Mutations in a minibinder against a Bacillales collagen

The target is a collagen from Bacillales, possibly a single domain of it.

Target sequence: MPILSTGPIENNAVSGVRPTQTVTVKLVKRDAVGGSAVSIQGYLLGATRILYVSEVINIAPNEVVTRDYFADLDAFEFIFTIGEATEEEIGISVWGKTSTGQLVNAHRVVTHEKLSSEV

Starting minibinder, 66 residues: GPKETLAFTKEEFDEIVELGAEDLSDNVSVQEFKKWVKENGFYLEISDEIAKIFIKKIRKKIKARQ

Here is the predicted structure of the unmutated complex.
């Protein structure tokens, strides 16, 4: 099962306001056949990691799903686990937005790097 | 009943803050908030860190209404 991540995202306040107030996740199923499940896990990153988003999205063929999550946090990370579909069938974008909905950043979502059990 | 799975969508977060600002005092404690969240059917358990985030937003909302 493919696992993709934004990696940790810094969001410290600038002049008393954190730039990202909301994270918009957009999922797209690129093929016309079958359904797919995507697990979304969002973490608040402080001295430790704290799970604050845990959701499973069922995506129909050619469907586009959008989710807006609270993100007025000093740092966060989003992790996506794709069920039986390959990552090539599911497009994922993560965008930071201000309180007024203006786009702050597009966050790159890449294959999650794992340490070998032999390390 | 209260949720076992976390999903702090913007809409859900805003709903909790709005209701909390209506129901809670500006000096609510972490433990009082966690009990209130459970009693109102939102979540069975939230961490102290998440509770503090909600409380800060609720206090700000209460202050803005005065």
């Amino acid at each position: 099962m493919p696992i993709l991540s934004t990696g940790p995202i810094e969001n410290n306040a600038v002049s008393g306001v954190r730039p990202t107030q909301t994270v918009t996740v957009k999922l797209v199923k690129r093929d016309a056949v079958g359904g797919s499940a995507v697990s979304i896990q969002g973490y608040l990153l402080g001295a430790t990691r704290i799970l604050y988003v845990s959701e499973v999205i069922n995506i129909a063929p050619n469907e586009v799903v959008t989710r807006d999550y609270f993100a007025d946090l000093d740092a966060f990370e989003f992790i996506f686990t794709i069920g039986e579909a390959t990552e090539e069938e599911i497009g994922i974008s993560v965008w930071g937005k201000t309180s007024t909905g203006q786009l702050v950043n597009a966050h790159r979502v890449v294959t999650h790097e794992k340490l070998s059990s032999e390390v | 009943g209260p949720k076992e799975t976390l999903a702090f969508t913007k809409e859900e977060f805003d709903e909790i803050v709005e209701l909390g600002a209506e129901d809670l005092s500006d000096n609510v404690s972490v433990q009082e908030f966690k009990k209130w969240v459970k009693e109102n059917g939102f979540y069975l358990e939230i961490s102290d860190e998440i509770a503090k985030i909600f409380i800060k937003k609720i206090r700000k909302k209460i202050k803005a209404r005065q």

Every structure and outcome here comes from computed predictions, and none has been measured.

Step 1 is F8V, in the binder's N-terminal loop. F8 rests against target Y52 and forms a backbone hydrogen bond with target F70. The variant is predicted to bind much more tightly and becomes the template, the design on which further mutations are made. V8 has both packing contacts and backbone hydrogen bonds with Y52 and F70. Binder T5 gains a hydrogen bond to the backbone of target S54, while binder K57 stops touching F70. Valine is compact and favors extended backbones, so it probably helps the loop pair with the target's strands.

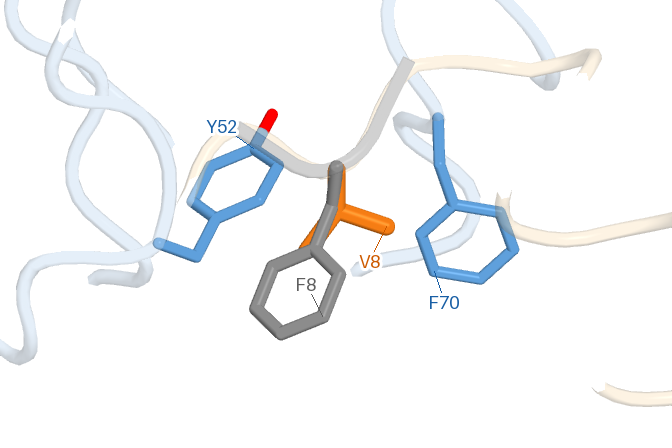
F8V beside target Y52 and F70, with the old side chain in gray, the new one in orange and target residues in blue. Only one of the repeated predictions is pictured each time, with dashes for its possible hydrogen bonds; the text counts only contacts that most of the models share.

Step 2 makes F13I in helix 1 of the binder, where the phenylalanine lies against target F70. The mutation is expected to reduce affinity sharply, and the template keeps F13. The variant cannot be placed reliably on the target, leaving no new contacts to read. A plausible explanation is that the shorter, branched isoleucine cannot replace the contact between two aromatic rings.

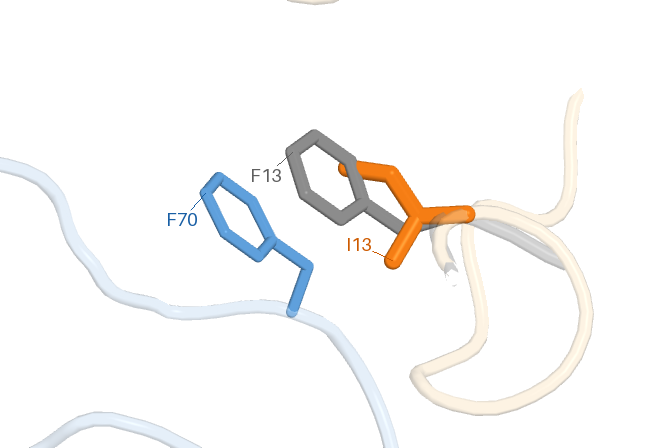
F13I, shown with target F70.

Step 3 tries A7V on a binder loop residue whose methyl group sits near the target's E55. This design is predicted to bind more weakly, so A7 stays. V7 still touches E55, but binder K10 loses its packing against target D68. The added bulk finds no new partner and may nudge the loop and the start of helix 1 out of position.

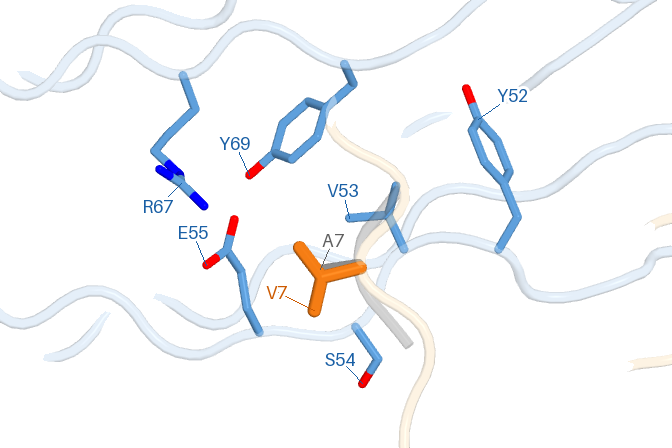
A7V among target Y52, V53, S54, E55, R67 and Y69.

Step 4 is L6W. In the same loop, L6 leans on target Y52 and shares a backbone hydrogen bond with target S54. Tryptophan is predicted to be tolerated, with essentially no change, and the template retains leucine. W6 preserves both interactions and adds packing against target L51 and S54. Binder A7 now also touches target V53 and Y69, while binder T5 trades its hydrogen bond to S54 for contact with target E55. There seems to be room for a large hydrophobic group, though the added contacts may only offset the lost bond.

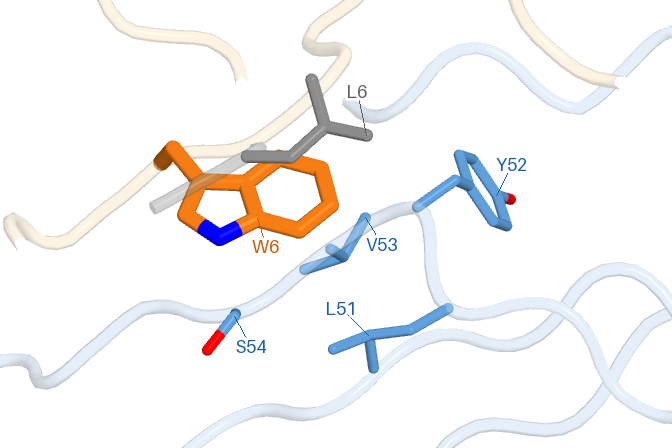
L6W alongside target L51, Y52, V53 and S54.

Step 5 introduces F13V, again replacing the helix 1 ring that meets target F70. The change is computed to be strongly unfavorable and is dropped. No dependable model of the complex emerges. Valine, like isoleucine, is β-branched and lacks the reach of phenylalanine, which suggests that hydrophobic character alone is insufficient here.

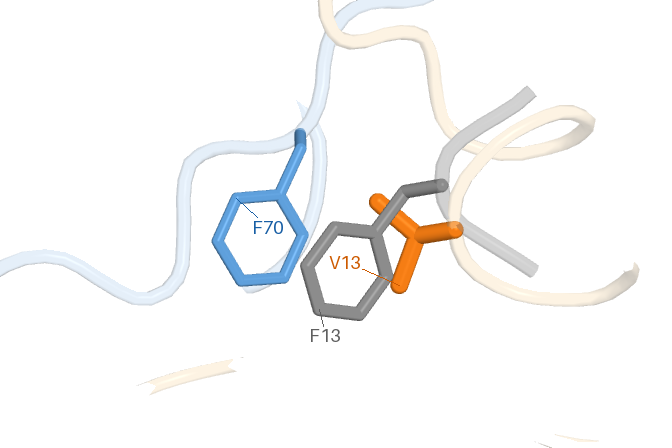
F13V next to target F70.

Step 6 places K10H at the start of binder helix 1. K10 lies against target T22 and D68, and its backbone hydrogen-bonds to that of D68. Histidine is expected to reduce affinity and is not kept. H10 retains the backbone bond and adds hydrogen bonds to T22 and the backbone of target Q21, but gives up the lysine's packing. Binder T5 also loses its bond to target S54, and binder V8 its packing with target F70. The rigid ring may make its polar contacts at the expense of the loop's fit.

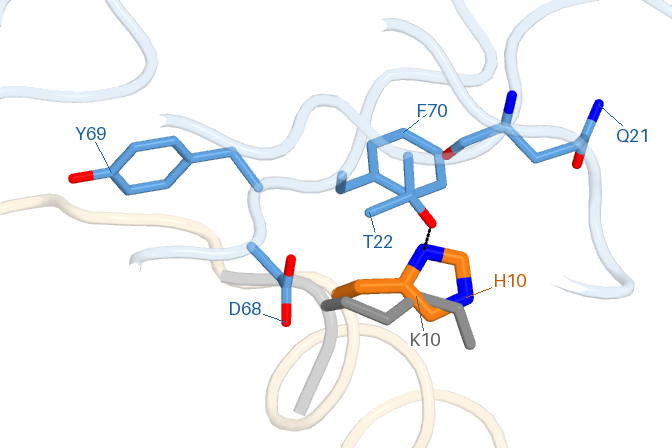
K10H with target Q21, T22, D68, Y69 and F70.

Step 7 tests S47M in the binder loop before helix 3, where serine only grazes target I50. The variant is predicted to bind far more weakly, leaving the template unchanged. M47 does pack against target I50, while binder K10 loses its packing with target D68. These contacts hardly explain so large a drop. Perhaps accommodating a long, flexible side chain shifts the whole binder.

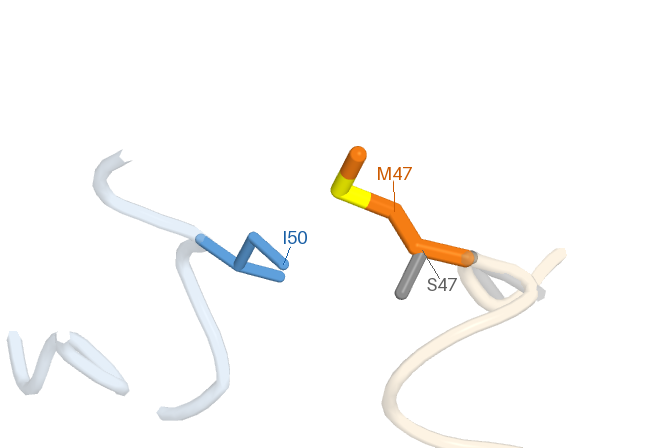
S47M facing target I50.

Step 8 is T9H, at the binder loop residue just before helix 1, which contacts target Y69. The mutation is computed to be unfavorable, and T9 remains. H9 keeps Y69, reaches target R67 and hydrogen-bonds to target E55, so the contacts give no evident reason for the loss. Threonine often caps the start of a helix and also suits extended backbones, and histidine may fill these roles less well.

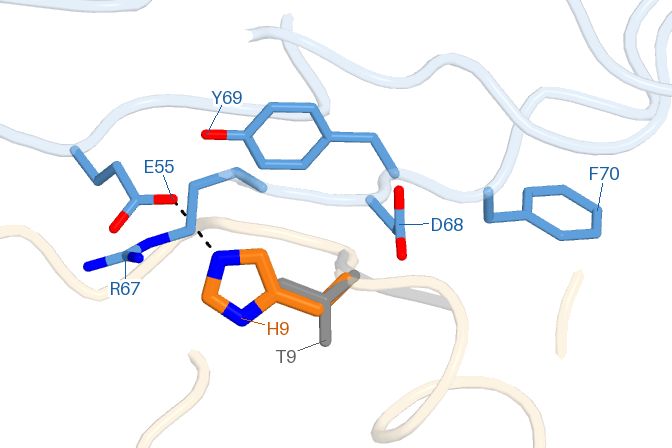
T9H near target E55, R67, D68, Y69 and F70.

Step 9 makes I53A in binder helix 3, where isoleucine presses against target F70. This is predicted to be highly damaging and is not carried forward. A53 still touches F70, but binder I50 loses contact with target I50, and the hydrogen bond from binder T5 to target S54 disappears. The bulk of isoleucine likely fills space that keeps helix 3 seated on this hydrophobic surface.

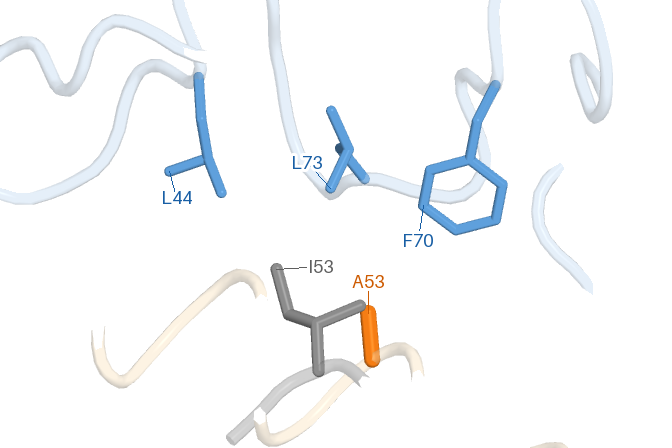
I53A with target L44, F70 and L73.

Step 10 tries K10W, replacing the binder lysine that contacts target T22 and D68 and pairs with the D68 backbone. A large reduction in affinity is expected, and the template stands. The prediction yields no trustworthy binding arrangement. The broad, rigid indole may simply not fit where the two backbones approach so closely.

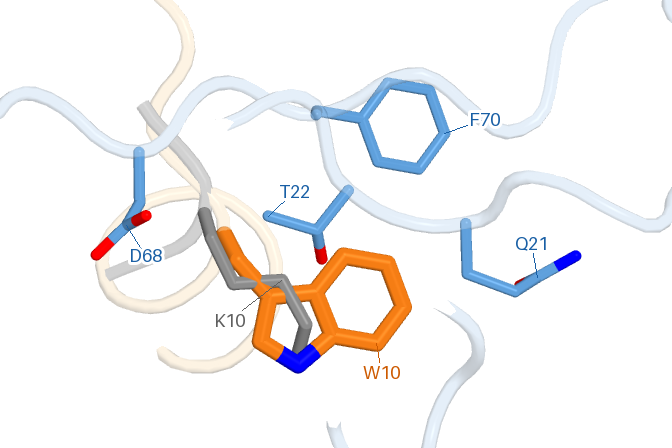
K10W beside target Q21, T22, D68 and F70.

Step 11 is L6V, at the loop leucine that touches target Y52 and bonds to the backbone of target S54. The design is predicted to bind much more weakly and is set aside. Its position on the target is too uncertain to assign contacts. Since leucine and tryptophan both serve here, valine is probably too short to cover Y52.

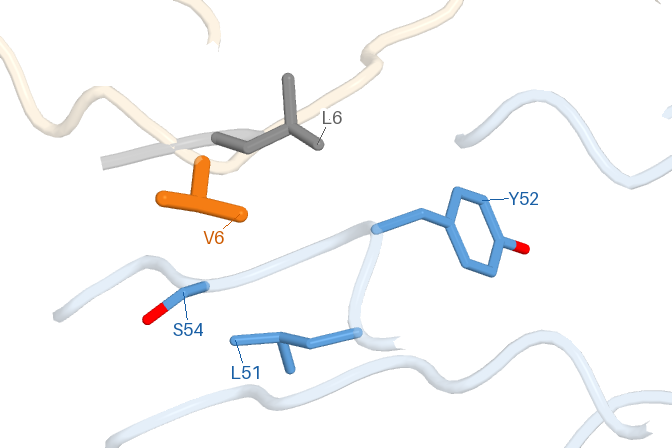
L6V, shown with target L51, Y52 and S54.

Step 12 introduces L6A, trimming to a methyl group the same binder side chain that rests on target Y52. The result is computed to be very unfavorable, so L6 stays. Again no reliable complex is obtained. Alanine could in principle make the same backbone bond to target S54, which suggests that the pairing needs support from a sizeable hydrophobic side chain.

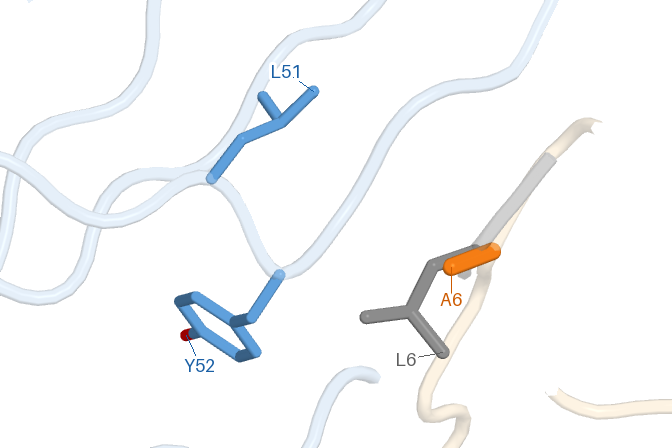
L6A next to target L51 and Y52.

Step 13 makes K10Q in helix 1, where lysine packs with target T22 and D68 and holds the backbone bond to D68. The mutation is expected to enhance affinity and joins F8V in the template. Q10 keeps all of these interactions, adds a hydrogen bond to T22 and reaches target F70. Slim and flexible, glutamine seems able to offer a polar partner to T22 without sacrificing packing as histidine does.

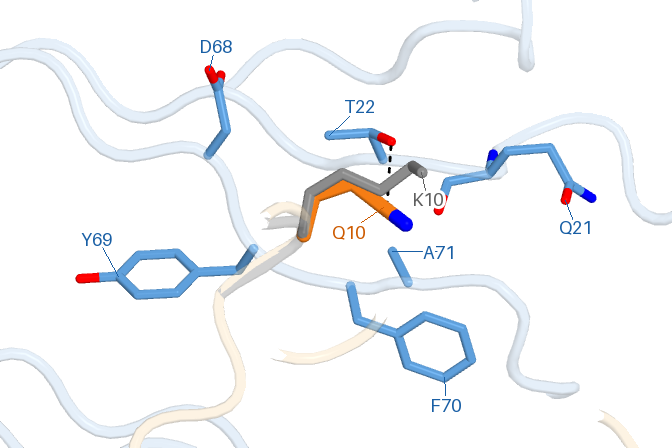
K10Q among target Q21, T22, D68, Y69, F70 and A71.

Step 14 tests L6K on this template, in which binder L6 still lies on target Y52 and pairs with the backbone of target S54. Lysine is predicted to be severely damaging and is not adopted. K6 makes only glancing contact with either residue. Length alone therefore appears insufficient, and a charged, flexible chain is probably a poor cover for the tyrosine ring.

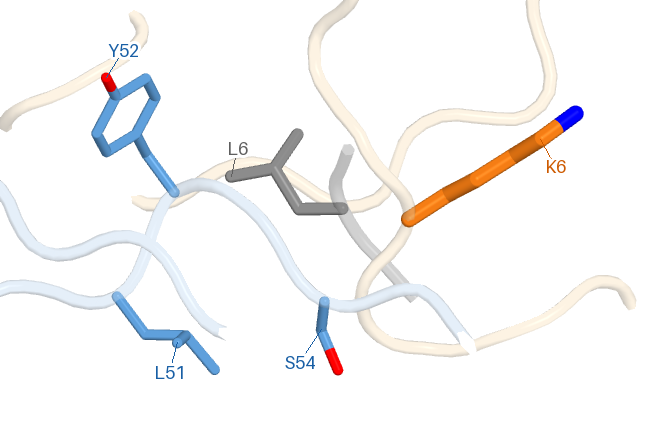
L6K alongside target L51, Y52 and S54.

Step 15 is T9L, replacing the binder loop threonine that touches target Y69. The variant is predicted to bind more weakly, and the template keeps T9. L9 packs against both Y69 and target R67. As with histidine, wider contact brings no benefit, which is consistent with threonine helping to shape the junction between loop and helix.

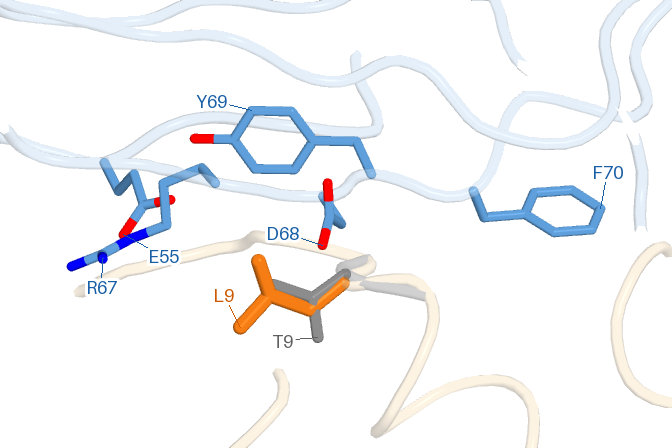
T9L with target E55, R67, D68, Y69 and F70.

Step 16 tries T9R, putting a positive charge in place of the same threonine against target Y69. It is expected to reduce affinity and is left out. R9 forms a salt bridge with target E55 and packs with Y69 and target R67, but this brings two arginine charges close together. Repulsion may offset the salt bridge, while the loss of threonine's backbone preferences could account for all three results at this position.

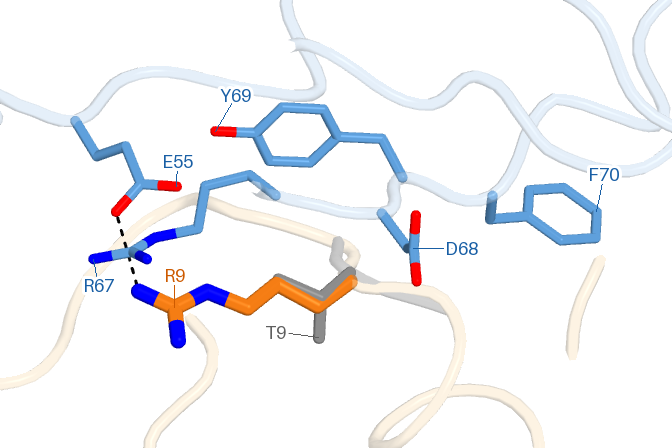
T9R near target E55, R67, D68, Y69 and F70.

Step 17 introduces S47P in the loop before binder helix 3, where serine has only marginal contact with target I50. Proline is predicted to be advantageous and enters the template alongside F8V and K10Q. P47 sits against target I50, although binder V8 loses its packing with target F70. Methionine reaches the same isoleucine with the opposite outcome, so the gain likely comes from proline making the contact compactly while stiffening the loop.

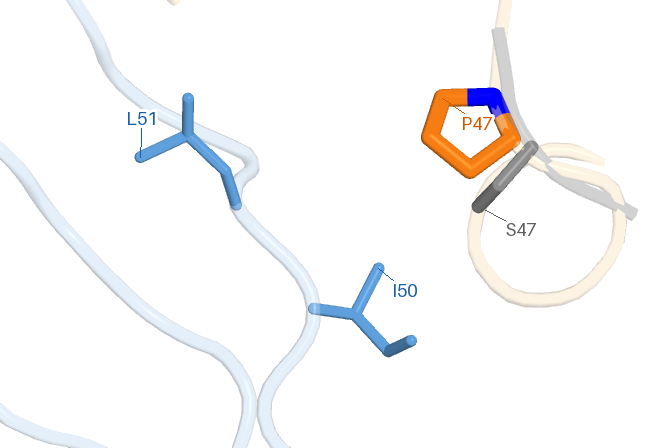
S47P facing target I50.

Step 18 is A7H, at the binder loop alanine that touches target E55. The mutation is computed to be strongly unfavorable, and A7 is retained. H7 contacts target V53 as well as E55, but binder T5 no longer hydrogen-bonds to target S54. Together with A7V, this suggests that larger side chains here disturb how the loop lies along the target.

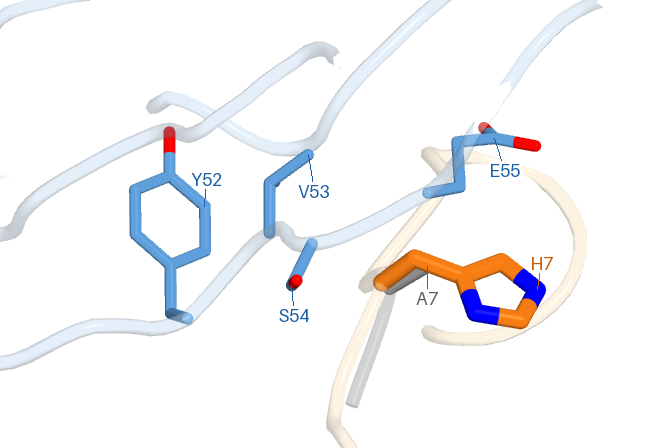
A7H beside target Y52, V53, S54 and E55.

Step 19 makes I50W in helix 3, where binder I50 packs against target I50 and Y52. The design is predicted to bind far more weakly, so the template is unchanged. W50 keeps Y52 and reaches target L44, F70 and L73, but leaves target I50, and binder T5 loses its bond to target S54. Although the indole finds hydrophobic partners, its size may wedge the binder into a poorer overall fit.

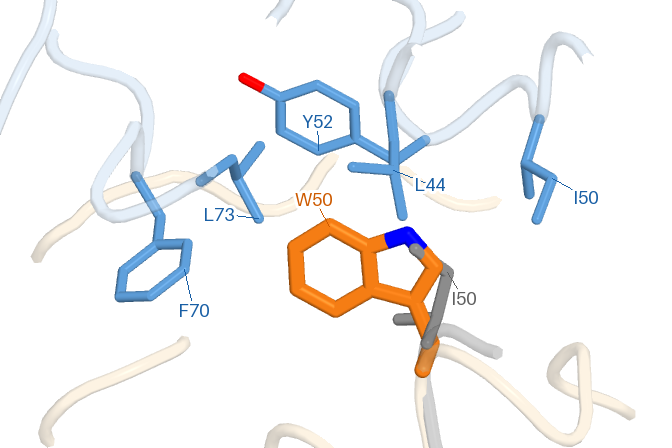
Binder mutation I50W with target L44, I50, Y52, F70 and L73.

The best design of the series carries F8V, K10Q and S47P. It is predicted to bind much more tightly than the starting design, and its interface is modelled with confidence.

Final sequence: GPKETLAVTQEEFDEIVELGAEDLSDNVSVQEFKKWVKENGFYLEIPDEIAKIFIKKIRKKIKARQ

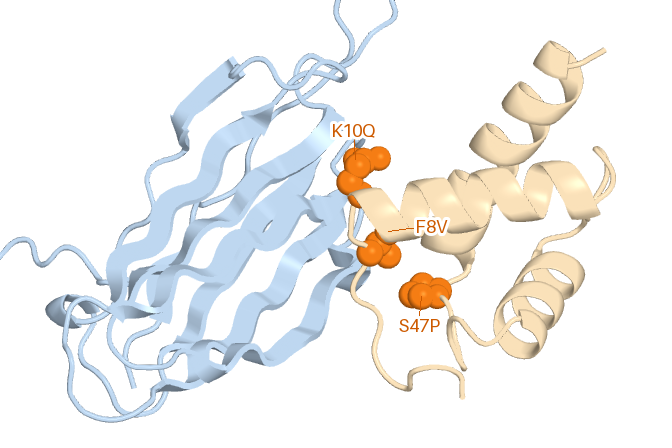
The whole final complex, with the target in pale blue, the binder in pale orange and the side chains that differ from the start as orange spheres.

For this target, the predictions favor a binder that lays an extended segment along the target's strands, with backbone hydrogen bonds from binder position 6 to target S54, from 8 to Y52 and F70, and from 10 to D68. The preferred side chains are a sizeable hydrophobic one at 6 (leucine or tryptophan), a small alanine at 7, valine over phenylalanine at 8, and threonine at 9. At 10, glutamine does best, combining packing with a hydrogen bond to target T22.

Around that segment, the predictions favor closely fitted hydrophobic cover for target I50, Y52 and F70. The binder supplies it with an aromatic F13 and a bulky aliphatic I53 against F70, its own I50 against target I50 and Y52, and a compact P47 against target I50. The hydrogen bond from binder T5 to target S54, the contact of binder E49 with target I50 and the salt bridge from binder K57 to target D72 complete the modelled interface, though no mutation tests them directly.

The changes to avoid, by these predictions, are shrinking binder positions 6, 13 or 53, putting lysine at 6, enlarging 7, 9 or 50, and placing an aromatic ring at 10 or methionine at 47. Several of these add contacts and are still computed to weaken binding, so a side chain's fit with the existing backbone pairing appears to matter more than how much of the target it reaches.